# Designing a minibinder against a Nitrososphaerota N-acetyltransferase

A binding site made mostly of β-strands poses a mixed chemical problem. An exposed strand offers backbone groups that need precisely placed hydrogen-bond partners, while the side chains around it interleave nonpolar surface with charge. On this target, an N-acetyltransferase from Nitrososphaerota, the site included a stretch from K162 to Y169, with Y143, I181, V183 and the basic K102, R139 and K185 nearby.

Target sequence: MMPKAFPKLFGTLVNLREILINDAQDITLLLMNYNVSKHLWEIPNPYSIDDALEFIKCASRDFNTLKALHFAIESKIIPRSRNNLKFVGTISVKNIDLVNKKADLGYWIGEQYWGRGIATECLKLIIDYAFSAELGLKRLCAYVFPENKASIRVLEKNGMNKIGEVNEYHKLSGRDRTSFIYVTKRHSDNA

Starting 64-residue minibinder: MTEIERRARALAERVISDYRERRRRDPNASFSDVVFHFRFDQSGGAGSEELFQLFLDLILDALD

Modelled complex:
């Protein structure tokens, strides 16, 4: 079933909401850090405000066609001196296939916000939503570079299992790169 | 059946057969003990992505 409005998801550490045009500056600032972007397949380096604006435009289109849901991550545990909750990254359900009831997962968190349990809770919220009656998926895959040990631990903490490896030419690095493939499946409801 | 579907089934059957053989020798063997390696062709075209997705669907469906 297709959601009428972009979903909002609420956790203990974070809230997840639709990415908005006003997020472009924070996205740019966090993704211009190569320690973040080097773990992402499609993120240019250097990363610019124009890249962020294009991403936000694509995110709106992806929601309108239900091709993907791209969430802004707002932290509840990072102090703010002036305004609302702190934007700390994004998490997405992408390549949504409602016929085969599957999708892919992807996320990134700004480096200064690592090590706080944020990614683990975000992934839990997204998996629960993806398998709920609201989206109705049965399988989720995530692809991660082997050197990204932190993300591997996050996937494993959420009960995802490594099932294989895929090797593909990576244009940005100019070489073949291997990704580990992690999967989780919705448990049967007929018990 | 298309050529892509035939290739996907052949690749998937190798993985599924390996898993089933491991389970016969060790009933405690888990699916995570079977690690496949898939390599995209240098062309990297749409056919390669379709092949991979069919292959992945087949092994996941068979290993439930």
């Amino acid at each position: 079933m297709m959601p009428k409005a972009f979903p909002k998801l609420f956790g203990t550490l974070v809230n997840l909401r639709e990415i908005l045009i006003n997020d472009a500056q924070d996205i740019t600032l966090l993704l211009m850090n190569y320690n973040v972007s080097k773990h992402l397949w499609e993120i240019p380096n250097p990363y610019s405000i124009d890249d962020a604006l294009e991403f936000i435009k694509c995110a709106s289109r992806d929601f309108n066609t239900l091709k993907a849901l791209h969430f802004a991550i707002e932290s509840k545990i990072i102090p703010r001196s002036r305004n609302n909750l702190k934007f700390v990254g994004t998490i997405s359900v992408k390549n949504i296939d409602l016929v085969n009831k599957k999708a892919d997962l992807g996320y990134w968190i700004g480096e200064q916000y690592w090590g706080r349990g944020i990614a683990t809770e975000c992934l839990k919220l997204i998996i629960d939503y993806a398998f709920s009656a609201e989206l109705g998926l049965k399988r989720l895959c995530a692809y991660v570079f082997p050197e990204n040990k932190a993300s591997i631990r996050v996937l494993e903490k959420n009960g995802m299992n490594k099932i294989g490896e895929v090797n593909e030419y990576h244009k940005l690095s100019g070489r073949d790169r291997t990704s580990f493939i992690y999967v989780t499946k919705r448990h049967s409801d007929n018990a | 059946m298309t050529e892509i579907e035939r290739r996907a089934r052949a690749l998937a059957e190798r993985v599924i057969s390996d898993y089933r053989e491991r389970r016969r020798r060790d009933p405690n063997a888990s699916f995570s003990d079977v690690v496949f390696h898939f390599r995209f062709d240098q062309s990297g075209g749409a056919g390669s992505e379709e092949l991979f997705q069919l292959f992945l669907d087949l092994i996941l469906d068979a290993l439930d």

In the starting model, binder residues F36, F38 and F40 paired through their backbones with target E165 and N167. The binder's second helix laid F52 and L60 on the sheet, and the binder's D57, D61 and D64 formed salt bridges with target K102, R139 and K185, respectively.

All structures and effects on binding described here were computed, not measured. Each design was built from, and compared with, the best one so far, called the reference. Edits always refer to the binder.

## L56I + L60R

L56I + L60R produced a large predicted loss and was discarded. Both positions lay in the second helix, where L56 had grazed target C141, Y143 and I163, and L60 had packed against target R139 and V183. The variant could not be placed with confidence. An arginine beside R139 might be repelled, and β-branched isoleucine suits helices less well than leucine, but the two effects could not be separated.

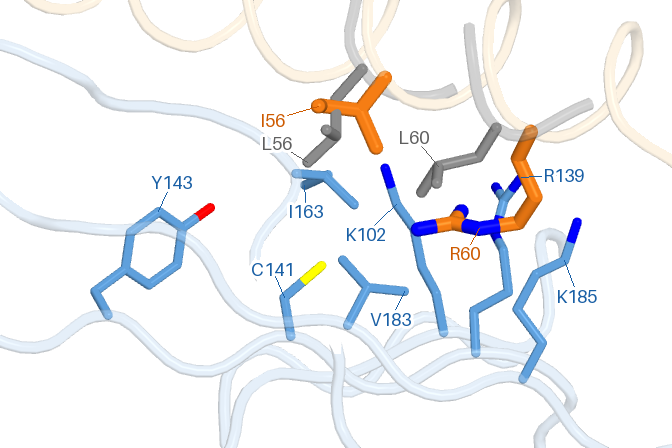
L56I and L60R laid onto the earlier pose near target R139, C141, Y143 and V183, with old side chains gray, new ones orange and target residues blue. In every panel, a dashed line is a polar contact in that particular model; the text follows the consensus of the predictions, so the two can differ.

## F36W + F40I

With F36W + F40I, predicted affinity was higher, and this design became the reference. The edits sat in the loops flanking the binder's strand. W36 kept phenylalanine's packing on target I163, G164 and I181 and its backbone pairing with E165. It added a hydrogen bond to the I163 backbone, something an indole NH can supply and a phenyl ring cannot.

I40 preserved the contacts with target V166 and E168 and the backbone bond to N167. Elsewhere, binder F38 and R39 lost their packing on V166 and N167, respectively. The new hydrogen bond was a plausible source of the gain, though neither edit was tested alone.

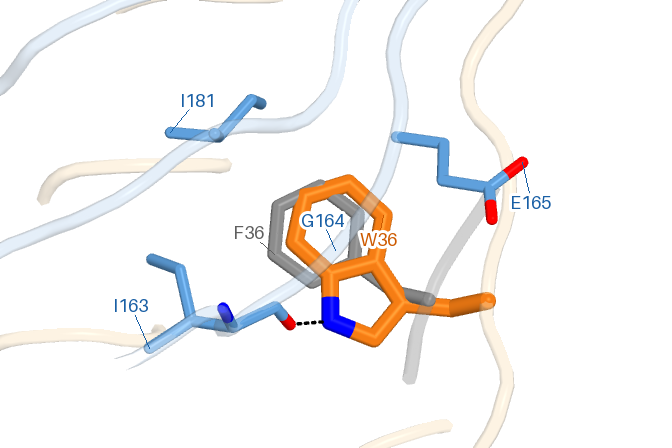
F36W beside target I163, G164, E165 and I181.

## F38L + D64Q

The design carrying F38L + D64Q ranked far lower and was set aside. F38, in the binder's strand, had made backbone hydrogen bonds with target E165 and N167, while the terminal D64 had paired with target K185. No reliable pose emerged. Glutamine removed the charge needed for that salt bridge and leucine removed an aromatic ring, and either might have mattered.

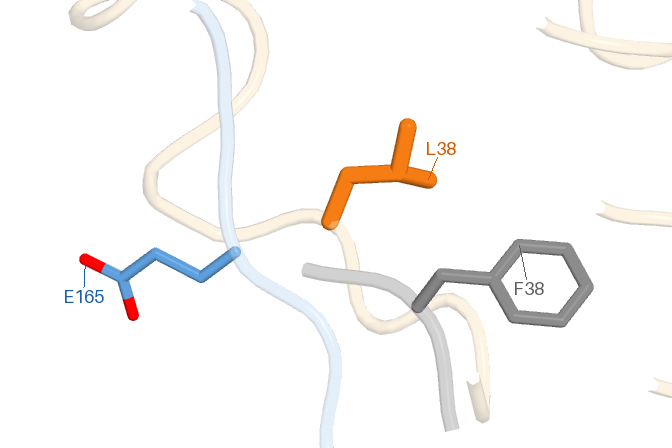
F38L laid onto the earlier pose beside target E165.

## F38R + F52Y

F38R + F52Y was computed to be strongly unfavorable, leaving the reference unchanged. Arginine put a flexible, charged side chain in the middle of the pairing strand. Tyrosine added a hydroxyl to the helix residue that had rested on target Y143, V166 and I181, a largely nonpolar patch where it might have lacked a partner. Without a dependable model of the complex, both explanations remained conjecture.

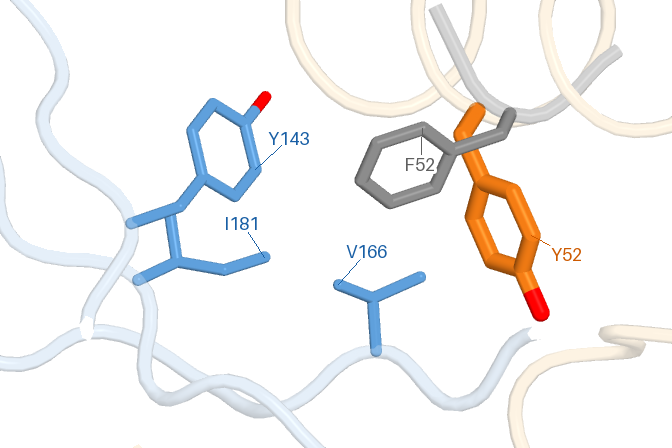
F52Y laid onto the earlier pose among target Y143, V166 and I181.

## E49K

E49K gave a predicted gain and was carried forward. In the second helix, E49 had held its negative charge close to target E168. Lysine formed a salt bridge with that same glutamate. Because this edit came alone, the inference was fairly direct: a repulsion had been exchanged for an attraction.

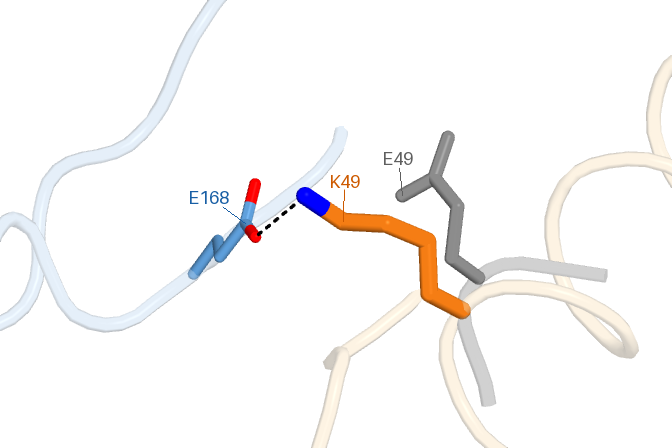
E49K beside target E168.

## Q42L + L63E

The modelled interface deteriorated sharply with Q42L + L63E, and the pair was dropped. Q42, in the loop after the strand, had leaned on target Y169. L63, at the end of the second helix, had made a backbone hydrogen bond to target K185. Glutamate might seem a natural partner for that lysine, but the original bond had needed no side-chain charge. The variant's position on the target was uncertain, and neither edit could be singled out.

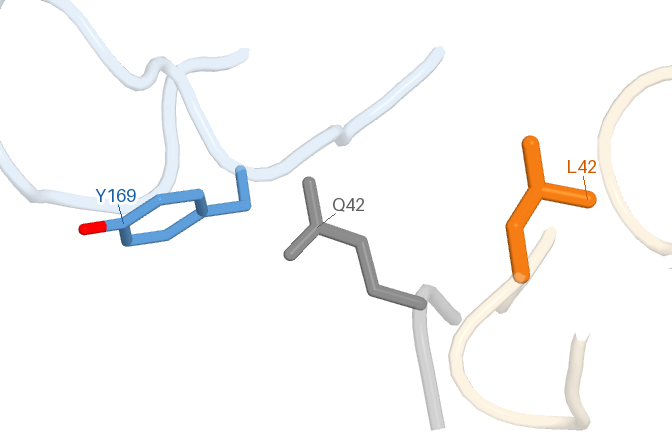
Q42L laid onto the earlier pose beside target Y169.

## F38W + K49E

F38W + K49E brought a large predicted loss and was not kept. Restoring glutamate removed the partner for target E168, and the complex could no longer be modelled confidently. Yet the earlier F36W + F40I design had bound in the model with E49, and it differed from this one only at position 38. That implicated tryptophan, perhaps because its bulk disturbed the strand pairing with target E165 and N167.

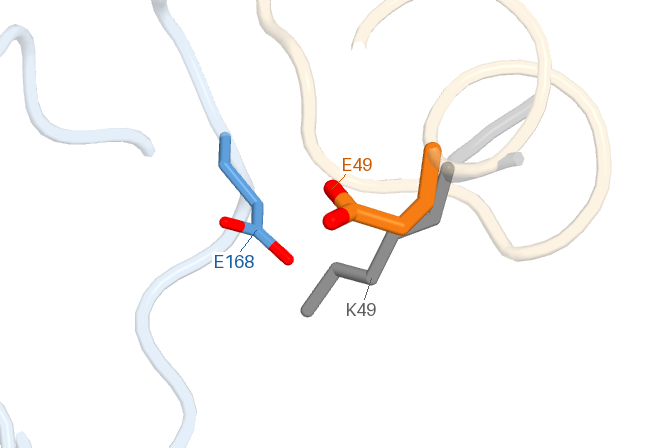
K49E laid onto the earlier pose beside target E168.

## I40W

Predicted affinity was much lower with I40W, so isoleucine stayed. I40 had packed on target V166 and E168 while its backbone bonded to N167, whereas W40 yielded no trustworthy pose. Phenylalanine had been accommodated here in the starting design, so aromatic character alone was an unlikely cause. The larger indole may have exceeded the available space.

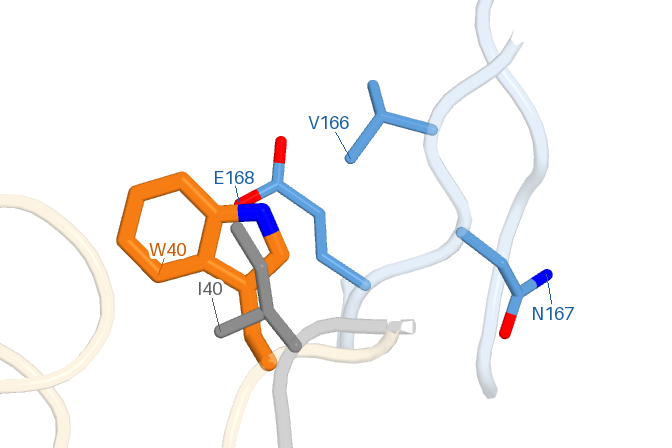
I40W beside target V166, N167 and E168.

## Q42I

Q42I on its own ranked far below the reference and was rejected. Glutamine's contact with target Y169 gave way to an uncertain binding arrangement. That contact did not explain the result, since isoleucine can also pack against a ring. Together with the earlier design containing Q42L, it suggested that this loop might need glutamine's polarity or unbranched stem.

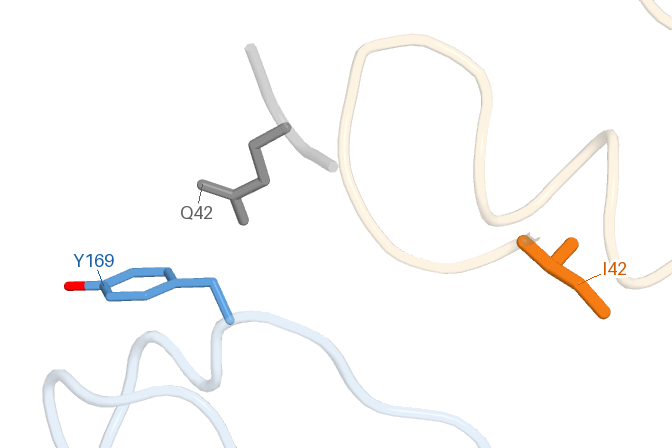
Q42I laid onto the earlier pose beside target Y169.

## F38H + F52L

For F38H + F52L, the predicted loss was large, and both phenylalanines were retained. Histidine offered a smaller, polar ring on the strand facing target E165 and N167. Leucine stayed nonpolar but offered less surface to target Y143, V166 and I181. No convincing pose was found, and because position 38 had again changed alongside it, the requirements of position 52 remained unresolved.

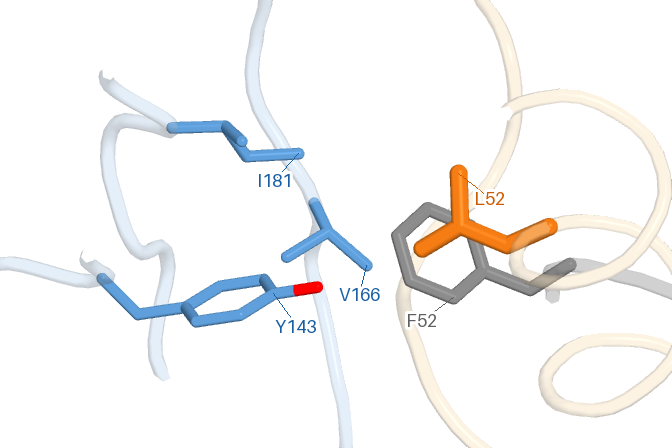
F52L laid onto the earlier pose among target Y143, V166 and I181.

## W36Y + D57A

W36Y + D57A was computed to be highly unfavorable and went no further. Tyrosine lacked the indole NH suited to bonding with the backbone of target I163, and alanine in the second helix could not maintain the salt bridge with target K102. The edits thus threatened polar contacts on both the loop and the helix. The resulting model was too uncertain to show which mattered more.

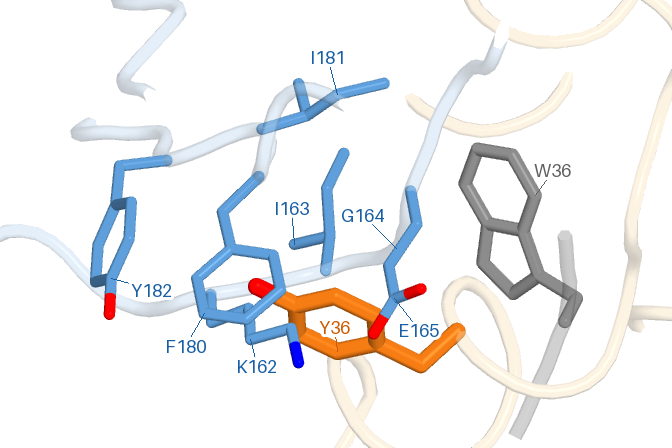
W36Y laid onto the earlier pose near target I163, G164, E165 and I181.

## F31M + H37V

The modelled interface improved with F31M + H37V, which became the reference. In the loop before the strand, M31 packed on target I163 as phenylalanine had. Within the strand, H37's hydrogen bond to target E165 was replaced by packing from V37. Valine favors β-structure and may have steadied the pairing enough to offset the lost bond, although methionine could also have contributed.

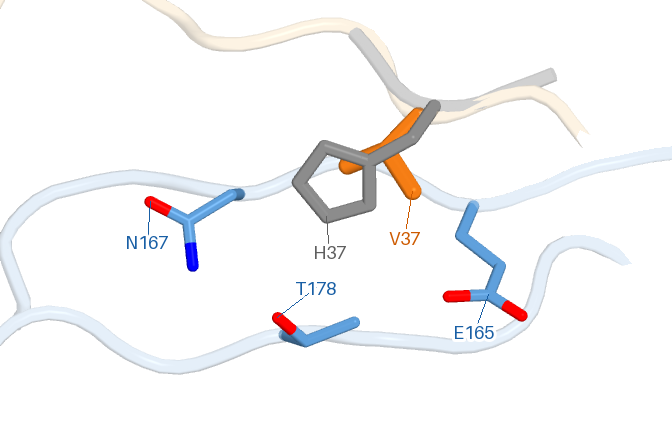
H37V near target E165, N167 and T178.

## F38L

Alone, F38L made predicted affinity much lower, and it was discarded. L38 still formed the backbone hydrogen bonds with target E165 and N167, so those contacts did not account for the drop. Phenylalanine may have supported the binder's own fold or the fit between its strand and helix. A need for that particular size and shape would also fit the designs containing arginine, tryptophan or histidine here. This result showed, too, that D64Q was not needed to explain the earlier loss.

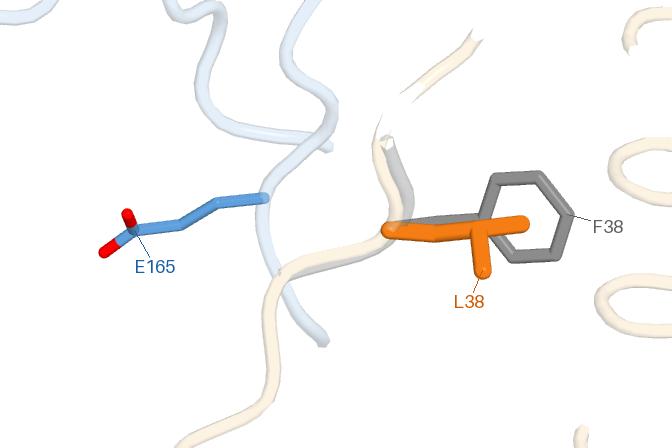
F38L beside target E165.

## V37A

V37A led to a steep predicted loss, so valine remained. V37 had packed against target E165, but the alanine variant had no well-defined placement. Alanine offers less surface and favors strands less than either valine or the original histidine, which could explain why both of those were tolerated and it was not.

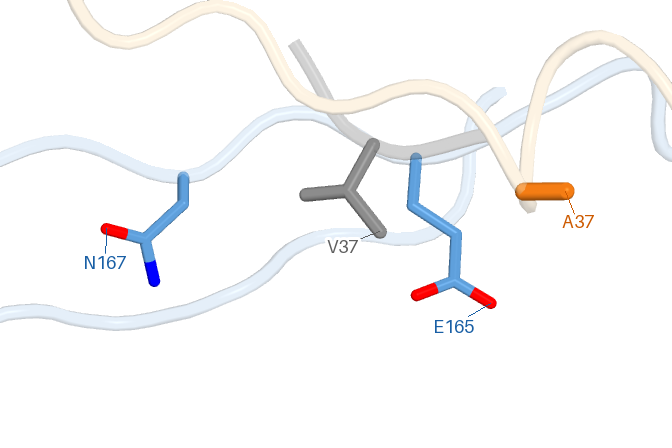
V37A laid onto the earlier pose near target E165 and N167.

## D61N

D61N left predicted affinity essentially unchanged, and the reference kept aspartate. The salt bridge from this helix position to target R139 dwindled to a glancing contact with asparagine. The bridge apparently contributed little overall, as can happen when water competes effectively for both charged groups.

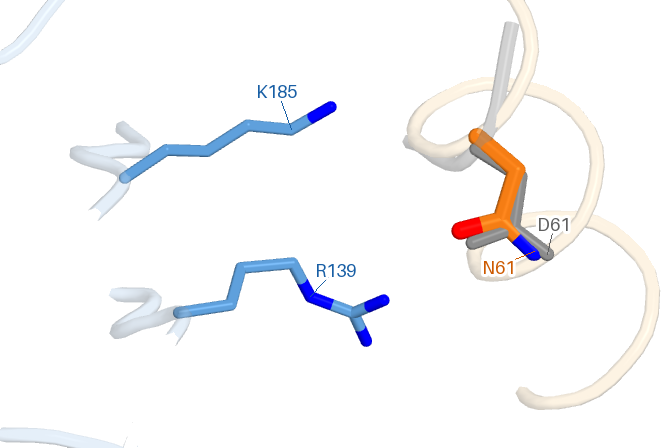
D61N near target R139 and K185.

## V35G + L63M

V35G + L63M was computed to be favorable, and both edits were adopted. Neither valine nor glycine at loop position 35 made a persistent target contact. In this reference, L63 had only brushed target I163 and K185, whereas M63 packed on I163 and made a backbone hydrogen bond to K185. Binder L60 meanwhile lost a contact with I163. Flexible methionine may have fitted the helix end better, but glycine could also have relaxed the loop leading into W36.

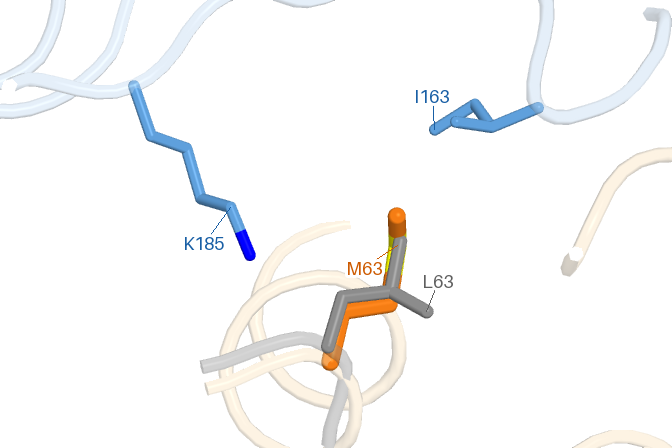
L63M beside target I163 and K185.

## I40Q + K49R

The design with I40Q + K49R ranked lower and was not adopted. Q40 kept the backbone bond to target N167 and the packing on E168, and it added a hydrogen bond to E168, but it lost contact with V166. R49, although still positive, made no lasting target contact in place of lysine's salt bridge with E168. The new hydrogen bond apparently did not compensate for the lost packing and ion pair, whose separate costs were unknown.

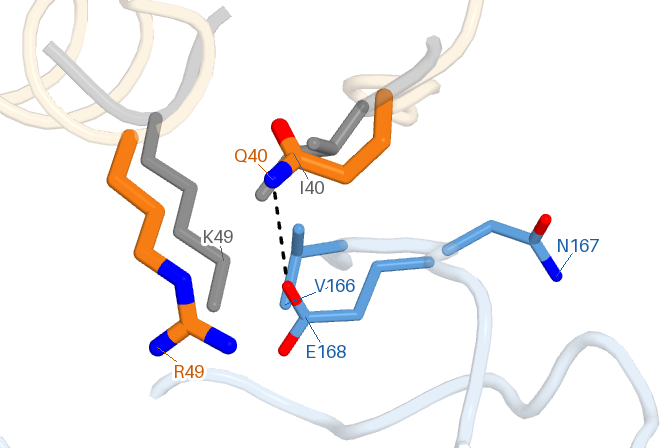
I40Q and K49R near target V166, N167 and E168.

## M31N + Q42F

With M31N + Q42F, the modelled interface deteriorated greatly, and the reference stood. N31 lost methionine's packing on target I163. The binder also shifted, so that F42 made a backbone bond to target N167 instead of resting on Y169. Binder F38 now paired with target I163, and both it and V37 packed there. W36 lost its hydrogen bonds to I163 and E165 and its packing on G164. The strand appeared to have slipped out of register, though either edit might have triggered the move.

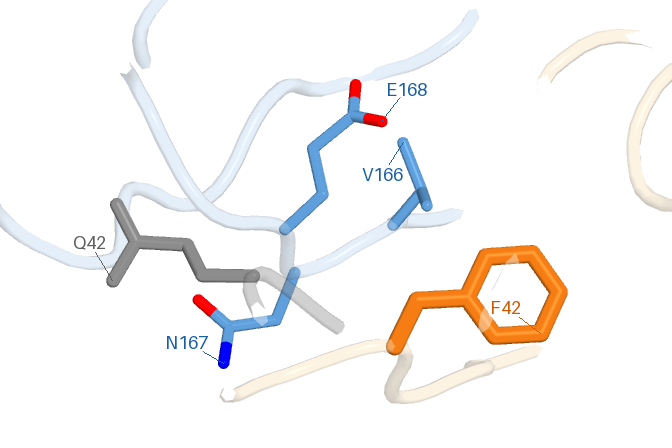
Q42F near target V166, N167 and E168, with the old binder laid onto the new pose.

## The final design

The best design combined F31M + V35G + F36W + H37V + F40I + E49K + L63M. It ranked far higher than the starting binder, and its interface was predicted with confidence.

Final sequence: MTEIERRARALAERVISDYRERRRRDPNASMSDVGWVFRIDQSGGAGSKELFQLFLDLILDAMD

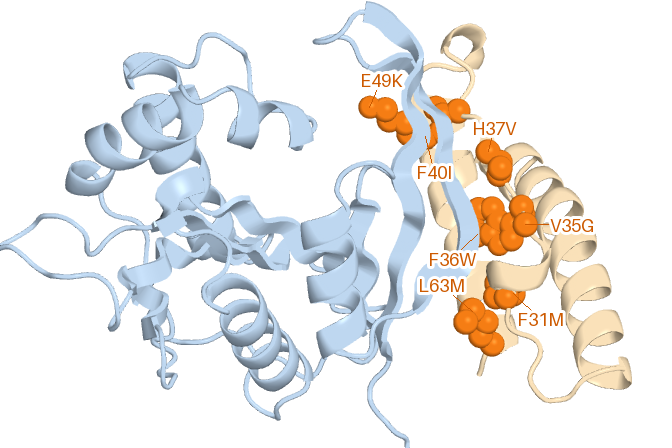
The whole final complex, with the target pale blue, the binder pale orange and side chains that differ from the start as orange spheres.

## What this target wants from a binder

The predictions favored a binder whose residues 36 to 40 paired in register with target E165 and N167. The preferred side chains were tryptophan at 36, packing around target I163 and bonding to its backbone, strand-forming valine at 37, phenylalanine at 38, and a moderately sized nonpolar residue at 40 covering target V166. Glutamine at 42 rested on target Y169, and every design with a nonpolar replacement there ranked far lower.

Along the helix, the models favored lysine at 49 opposite target E168. The best design also placed F52 on target Y143, V166 and I181, L60 on target R139 and V183, and M31 and M63 on target I163. Its D57 and D64 met target K102 and K185. These residues, like W36 and V37's predecessor histidine, were changed only in pairs, so their individual contributions were less certain. The charge at 61 appeared dispensable.

The predictions argued most clearly against replacing F38, shrinking V37 to alanine, putting tryptophan at 40 or isoleucine at 42, and placing an acid at 49 beside target E168.